The starting design was a 126-residue nanobody with no reliably predicted position on its target, an HTH arsR-type domain-containing protein from Corynebacterium. All structures and binding effects described here were computed, and none were measured.

Target sequence: MMDDGFMSSTPDPQRDTNSSGQQVGTEERLAAVEARVEALENAASEPSEANGFWVVDTLHKQRDQLPEGSVIFGGDLDAAGGHYSYQWQRPTEVLTDANQWADSFERLTALAHPVRGAILRRLLQSSAQVSDLIAEELVTSTSTAYHHLNALSQAGWIKKSGSGTYEIAPTRVIPLLTIISASEDH

Starting nanobody: QVQLVESGGGLVQPGGSLRLSCAASGFPDGRFRYYGMGWFRQAPGQGLEAVAAINGFGFSTYYADSVKGRFTISRDNSKNTLYLQMNSLRAEDTAVYYCAASLFGFGNHPDFYDYWGQGTLVTVSS

A model of the two together, with the target as the first chain:
């Protein structure tokens, strides 16, 4: 036998006007394809929602190479006029190094101000000029705007384009949102 | 000190295949597996486009929509080498292909990467 497509004969398809004789083989083939698709979907989502710990399971698999473990964050999102896919993983011993902490706290200090937070939240929508920030009442004057924008820029959170427009640095979009999320009350 | 050297580029007809390699050396910690790796390309008159990326341990990958199903990124950490298998090549795949590395991270934007190769030319033409 065979067909094609064959056929011979089954739910459906090859000669689809019969009362079910051709559709039996087609139904069996569809079920087999569906089972294979389901198995592929399960394998592709092995760290799945049903297990609850797919990120942690991934990190656990890496403990032979990273015996003190690691921390990971990532995102896939649209913000600040762009689309960003980003993942960052740091071994625990790197994260607890004193020199790394000093640099990190300098950047965190720049975030820890209500006006600069409001500016960053606004820039997550789109880039802006100083005049936009004043018109939207995020800052009261050009002098105040410049003070806050310089603090953010020197800490690497934002950059200025050649047109005098400010934006969140691409490398900081997902880290900023990760910090905000991690700071939520749990 | 860190060096990334691409190879495997060349002229190929549409529908053909090529495999790019990127040999990596000179990392300060001596451990290639800590680095996320990516392939970027630049066609004449165009900016850099992310093609594919892979985390240091090889479990997570990214592909641009334009190459999904045709290109496969992989790495061999025992040989400090990154690969890009390119199948079903099209004229629009013609570009200089660059290998890039980032300590601990990877993503779709060139600013995420600290180290870059010099590039290898792929030309898809009949």
């Amino acid at each position: 036998m065979m067909d094609d497509g064959f056929m011979s004969s089954t739910p459906d398809p090859q000669r689809d006007t019969n009362s079910s004789g051709q559709q039996v083989g087609t139904e069996e083939r569809l079920a087999a394809v569906e089972a294979r698709v389901e198995a592929l979907e399960n394998a592709a989502s092995e760290p799945s929602e049903a297990n609850g710990f797919w990120v942690v399971d991934t990190l656990h698999k890496q403990r032979d190479q990273l015996p003190e473990g690691s921390v990971i964050f990532g995102g896939d999102l649209d913000a600040a006029g762009g689309h960003y896919s980003y993942q960052w993983q740091r071994p625990t011993e790197v994260l607890t190094d004193a020199n790394q902490w000093a640099d990190s706290f300098e950047r965190l200090t720049a975030l820890a101000h209500p006006v600069r937070g409001a500016i960053l939240r606004r820039l997550l929508q789109s880039s802006a000029q100083v005049s936009d920030l004043i018109a939207e009442e995020l800052v009261t004057s050009t002098s105040t705007a410049y003070h806050h924008l310089n603090a953010l820029s020197q800490a690497g959170w934002i950059k200025k384009s050649g047109s005098g427009t400010y934006e969140i640095a691409p490398t900081r979009v997902i880290p900023l949102l990760t910090i905000i999320s991690a700071s939520e009350d749990h | 000190q860190v060096q990334l050297v691409e190879s495997g580029g060349g002229l190929v007809q549409p529908g053909g295949s090529l495999r790019l390699s990127c040999a990596a050396s000179g990392f300060p910690d001596g451990r290639f597996r800590y680095y996320g790796m990516g392939w970027f390309r630049q066609a004449p008159g165009q900016g850099l486009e992310a093609v594919a990326a892979i985390n240091g341990f090889g479990f997570s990958t990214y592909y641009a929509d334009s190459v999904k199903g045709r290109f496969t990124i992989s790495r061999d950490n025992s040989k400090n080498t990154l690969y890009l298998q390119m199948n079903s090549l099209r004229a629009e795949d013609t570009a200089v292909y660059y290998c890039a590395a980032s300590l601990f991270g990877f993503g779709n934007h060139p600013d995420f990467y600290d180290y870059w190769g010099q590039g290898t030319l792929v030309t898809v033409s009949s």

Residues are numbered sequentially along each chain, not by an antibody scheme. Each candidate was made by replacing nanobody residues in the best design so far, called the reference, and was then compared with it.

## Candidate 1: F59Y

What F59Y produced was essentially unaltered predicted binding. The replacement added a hydroxyl to an aromatic ring in CDR2, but neither version settled clearly enough on the target for contacts to be assigned. The starting design remained the reference.

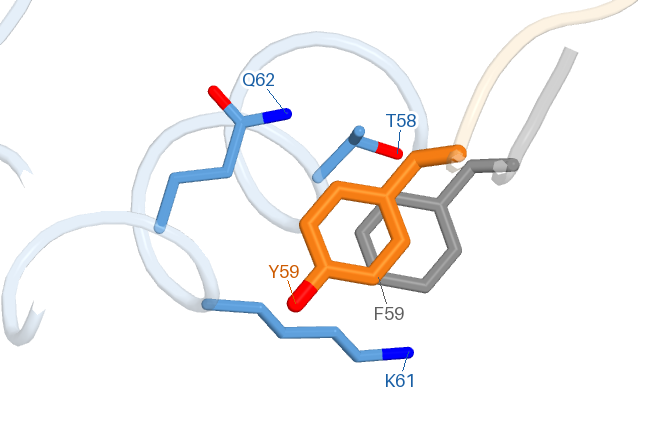
F59Y is shown with the old side chain in gray, the new one in orange, and target residues T58, K61 and Q62 in blue. These views use one predicted model apiece and draw its polar contacts as dashes; a bond that most other predictions lack is treated as absent in the text.

## Candidate 2: N108L

Against the reference, N108L was weaker in predicted binding. Leucine is close to asparagine in size but lacks its hydrogen-bonding amide. That loss in CDR3 may have mattered, though the placement was too uncertain to tell.

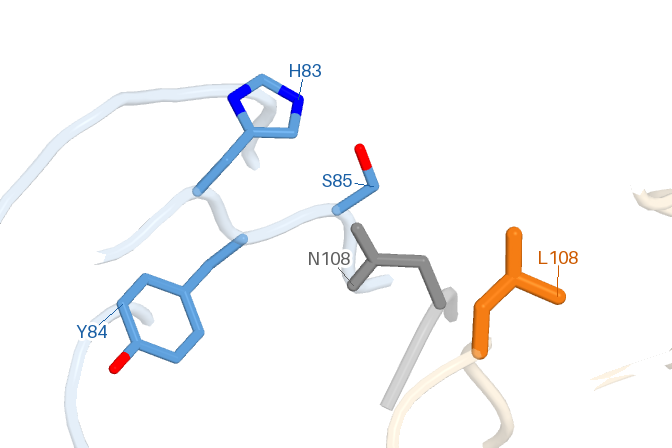
N108L is shown with target residues H83, Y84 and S85.

## Candidate 3: G107N and F112M

Under G107N and F112M, modelled binding was worse. In CDR3, a flexible glycine acquired a side chain and an aromatic ring gave way to a thioether. No dependable contacts emerged, and neither replacement could be singled out.

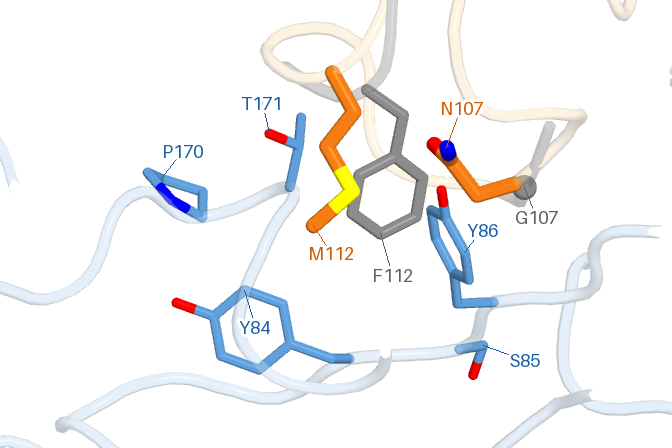
G107N and F112M appear with target Y84, S85, Y86, P170 and T171, the old binder overlaid on the new pose.

## Candidate 4: F57G and N108F

Together, F57G and N108F produced weaker predicted binding. CDR2 lost a phenyl ring while CDR3 gained one in place of an amide. The complex remained ill defined and offered no structural explanation.

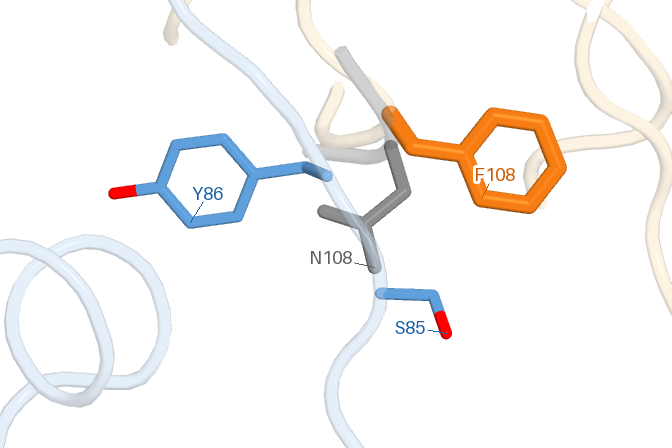
N108F appears with target S85 and Y86, the old binder overlaid on the new pose.

## Candidate 5: N55W, N108M and F112E

Compared with the reference, the combination of N55W, N108M and F112E was computed to bind more weakly. Asparagines in CDR2 and CDR3 became larger and more hydrophobic, while a CDR3 ring became an acid. Their effects could not be separated or traced to contacts.

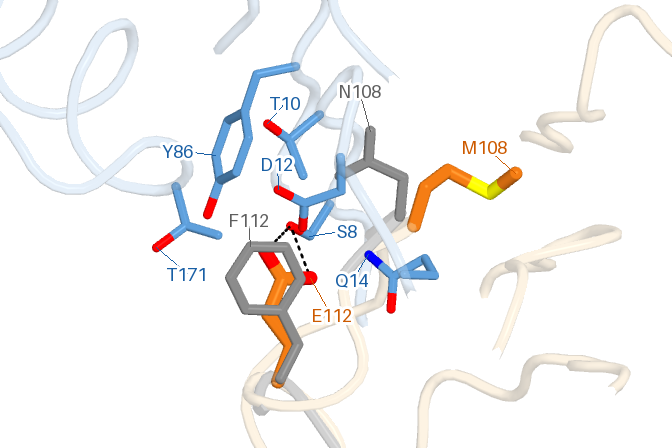
N108M and F112E appear with target S8, T10, D12, Q14, Y86 and T171, the old binder overlaid on the new pose.

## Candidate 6: N108D

Under N108D, predicted binding was worse. Aspartate preserves the shape of asparagine but exchanges its hydrogen-bond donor for a negative charge. Although the interface was still unresolved, this suggested that shape and polarity alone were insufficient here.

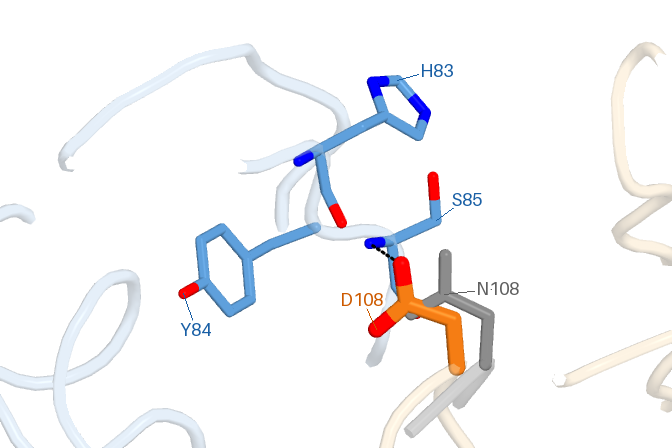
N108D is shown with target residues H83, Y84 and S85.

## Candidate 7: N108I

What N108I produced was weaker modelled binding, again without a trustworthy placement. Leucine, aspartate and now the β-branched isoleucine had each fallen short, pointing to a preference for the neutral amide of asparagine.

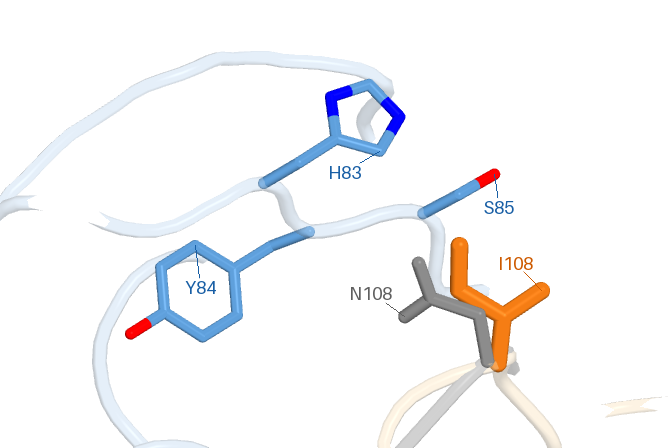
N108I is shown with target residues H83, Y84 and S85.

## Candidate 8: F57P and F104D

Relative to the reference, F57P with F104D was weaker in predicted binding. CDR2 and CDR3 each lost an aromatic ring, but no reliable contacts showed which change mattered. The starting design was still the reference.

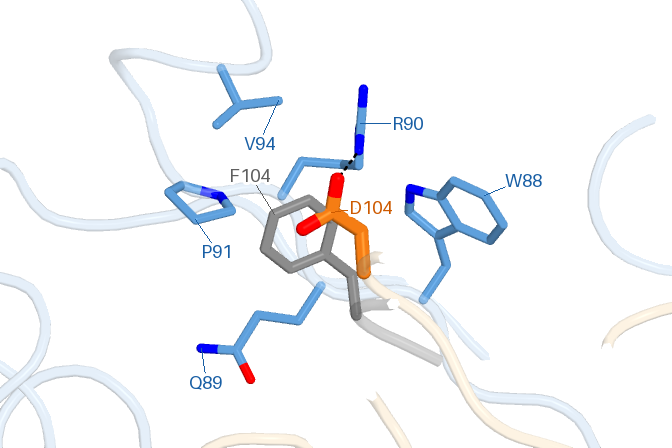
F104D is shown with target residues W88, Q89, R90, P91 and V94.

## Candidate 9: F59D

Under F59D, predicted binding was better. The nanobody now took up a defined position, with D59 in CDR2 hydrogen-bonded to Q62 on a target helix. A carboxylate readily accepts a hydrogen bond from a glutamine amide. Since tyrosine had made little difference, the site appeared to prefer a short acidic side chain to a ring, even one bearing a polar group. This candidate became the reference.

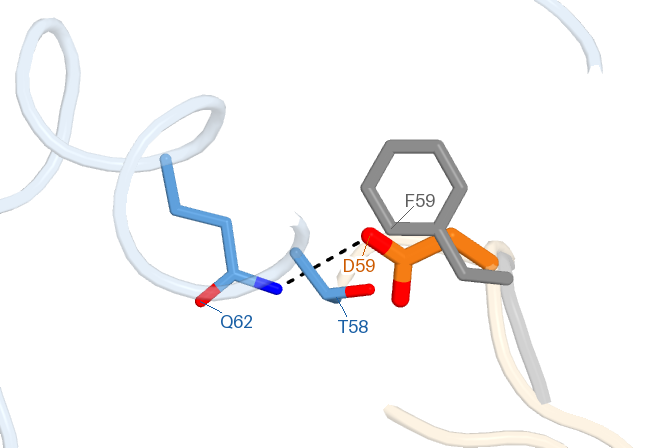
F59D is shown with target residues T58 and Q62.

## Candidate 10: F104N

F104N left computed binding about the same. In CDR3, F104 had made a main-chain hydrogen bond with target Q89 and rested against Q89, R90, P91 and V94. N104 instead lay against target W88 and formed a backbone hydrogen bond with it. The new interactions may have offset the lost packing, but the replacement was not carried forward.

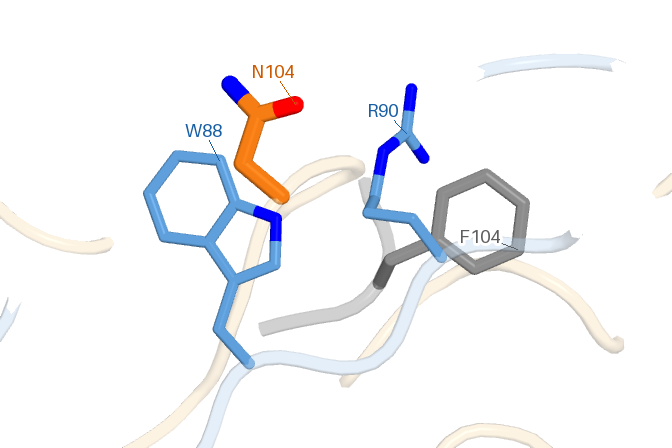
F104N appears with target W88 and R90, the old binder overlaid on the new pose.

## Candidate 11: S60L, G107S and F112V

Against the reference, the combination of S60L, G107S and F112V was far weaker in predicted binding. Binder S60 had hydrogen-bonded to target Q87, G107 had grazed target S85 and Y86, and F112 had packed against target Y86 and T171. Afterward, the nanobody no longer had a well-defined position. Losing a hydroxyl, crowding the target strand or shrinking an aromatic contact could each have contributed.

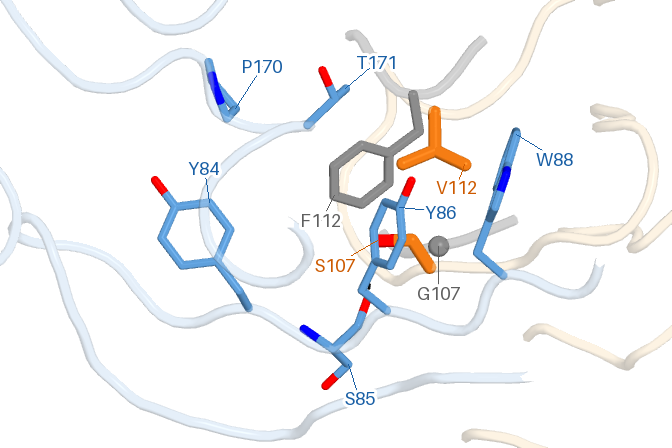
G107S and F112V are shown with target residues Y84, S85, Y86, W88, P170 and T171.

## Candidate 12: F57G

Under F57G, modelled binding was worse. The F57 ring had covered target Q62, Q65 and L66, and with glycine the whole placement became uncertain. The ring probably helped anchor CDR2, since leucine and the methylene groups of glutamine both offer nonpolar surface.

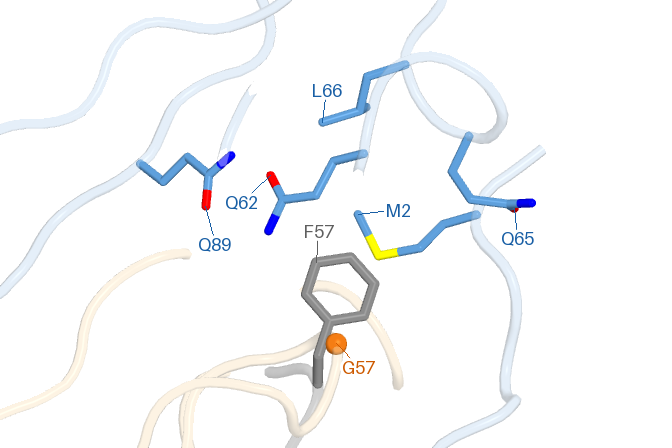
F57G is shown with target residues M2, Q62, Q65, L66 and Q89.

## Candidate 13: F57P

What F57P produced was weaker predicted binding. Proline stayed against target Q62 and made a backbone hydrogen bond to Q65, while binder D59 gained packing against Q62. However, the packing against target Q65 and L66 was gone. Taken with the glycine result, this suggested that the broad surface of phenylalanine was worth more than the new contacts, and F57 was retained.

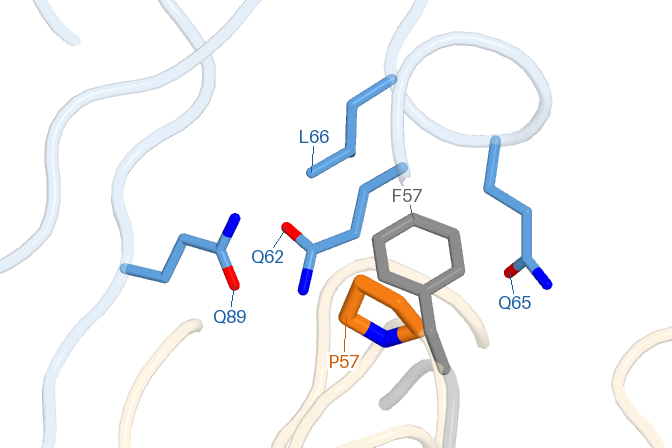
F57P is shown with target residues Q62, Q65, L66 and Q89.

## Candidate 14: G30Y, R33L and F106W

Compared with the reference, the candidate carrying G30Y, R33L and F106W was predicted to bind more strongly. In CDR1, Y30 reached target V94, where glycine had made no lasting contact, and L33 packed against target Q65, to which arginine had hydrogen-bonded. In CDR3, W106 preserved both the main-chain hydrogen bond and the packing with target Q87, while F104 lost its packing against target Q89.

Added nonpolar contact from CDR1 was a plausible source of the gain, although no replacement was tested alone. All three passed into the new reference.

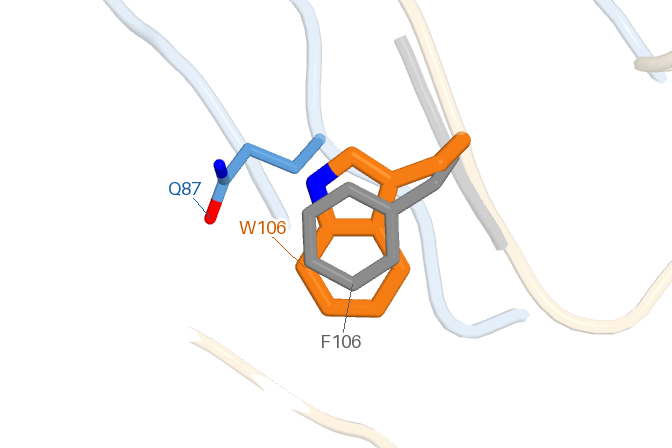
F106W is shown with target residue Q87.

## Candidate 15: R31P and W106F

Under R31P and W106F, computed binding was better. R31 in CDR1 had only brushed target Q65, and proline made no persistent contact. The restored F106 engaged target Q87 just as tryptophan had, so the contacts did not explain the gain. Proline may have restrained CDR1, or the smaller ring may have fitted more easily. Both replacements were carried forward.

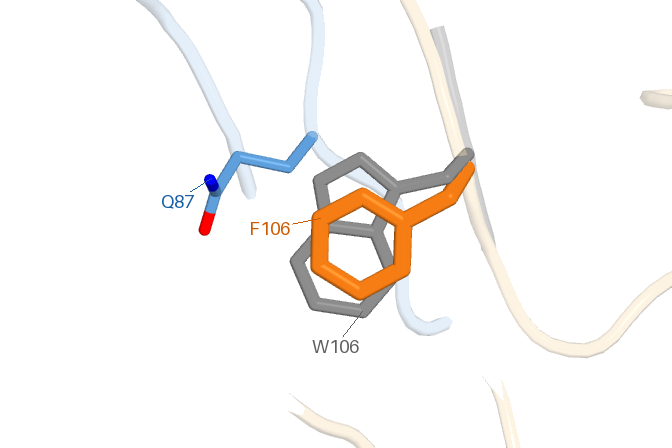
W106F is shown with target residue Q87.

## Candidate 16: L103P

What L103P produced was tighter predicted binding. Leucine and proline alike made only glancing contact with target W88, but the neighboring binder residue F104 regained its packing against target Q89. Because proline restricts backbone rotation, it may have acted indirectly, holding CDR3 in a shape suited to the target strand. This candidate became the reference.

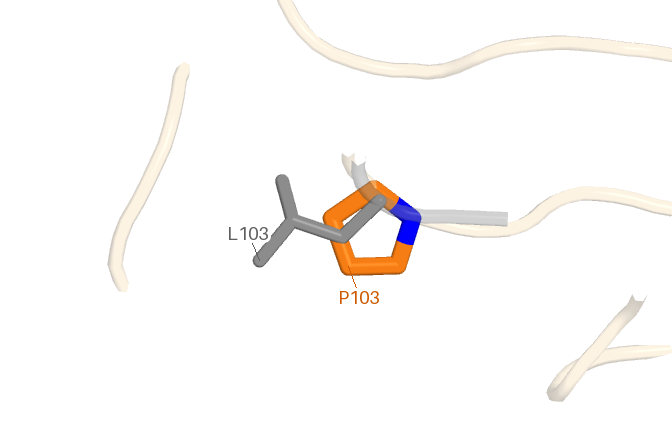
L103P appears with the old binder overlaid on the new pose and no target residue close enough to be drawn.

## Candidate 17: S60L

Against the reference, S60L was weaker in modelled binding. The CDR2 serine had hydrogen-bonded to target Q87, whereas leucine merely skimmed target I72 and Q87, and the nanobody shifted. A bulkier, nonpolar side chain apparently could not stand in for that small polar contact, so S60 stayed.

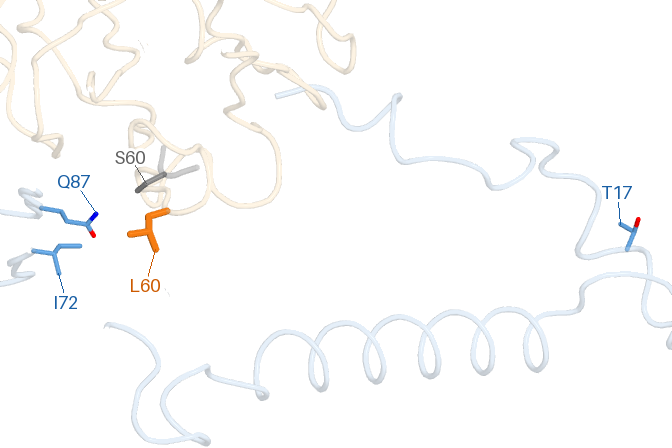
S60L is shown with target residues T17, I72 and Q87.

## Candidate 18: F57A, G58W and N108Q

Under F57A, G58W and N108Q, predicted binding was far worse. A57 kept only a faint contact with target Q65. W58 lay against target Q62, L66 and Q89, partly taking over the surface F57 had covered, whereas G58 had made no steady contact. In CDR3, Q108 retained packing and main-chain pairing with target S85, but lost the asparagine's hydrogen bonds to the backbone of target H83 and S85, along with its packing against Y84. The extra methylene may have carried the amide out of register.

The nanobody also moved. Its N55 gained a hydrogen bond to target Q89, but D59 lost its bond to target Q62, and L33 and Y62 lost their packing against target Q65 and S85, respectively. The decline could not be assigned to any one replacement, and none was kept.

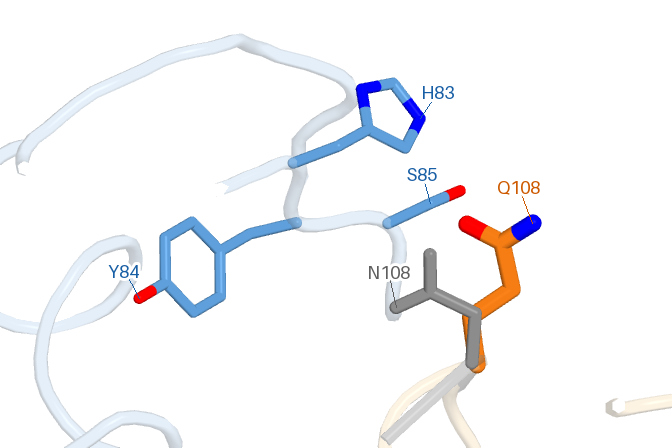
N108Q is shown with target residues H83, Y84 and S85.

## The resulting design

The best design overall was candidate 16, which carried G30Y, R31P, R33L, F59D and L103P. It was predicted to bind far better than the starting nanobody, and its interface was modelled with moderate confidence.

Final nanobody: QVQLVESGGGLVQPGGSLRLSCAASGFPDYPFLYYGMGWFRQAPGQGLEAVAAINGFGDSTYYADSVKGRFTISRDNSKNTLYLQMNSLRAEDTAVYYCAASPFGFGNHPDFYDYWGQGTLVTVSS

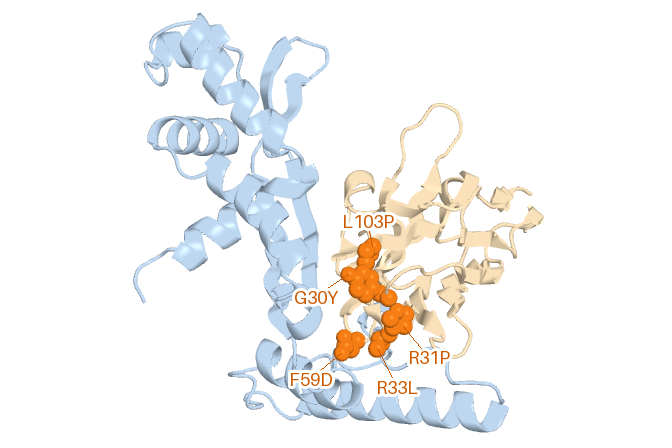
The whole final complex is shown with the target in pale blue, the binder in pale orange, and side chains that differ from the start as orange spheres.

The predictions favored a binder whose CDR3 paired with the target strand running from H83 to P91. Binder F104, F106 and N108 made main-chain hydrogen bonds with target Q89, Q87 and S85, respectively. Rings packed around this pairing: F104 against target W88 through P91 and V94, H109 against target Y84 and P170, and F112 against target Y86 and T171. Position 108 did best with the short, neutral amide of asparagine and position 103 with proline, while position 104 tolerated asparagine.

In CDR2, the preferred arrangement was a broad ring at 57 over target Q62, Q65 and L66, a short acid at 59 for target Q62, and a small hydroxyl at 60 for target Q87, with Y62 resting on target S85. CDR1 added packing through Y30 on target V94, L33 on target Q65, and Y34 on target L66 and P91, although its replacements, including proline at 31, were assessed only in combinations. The predictions argued against removing the aromatic ring at 57, placing leucine at 60, or making 108 aliphatic or acidic. Replacements at 107 and 112 also warranted caution, having appeared only in combinations with weaker predicted binding.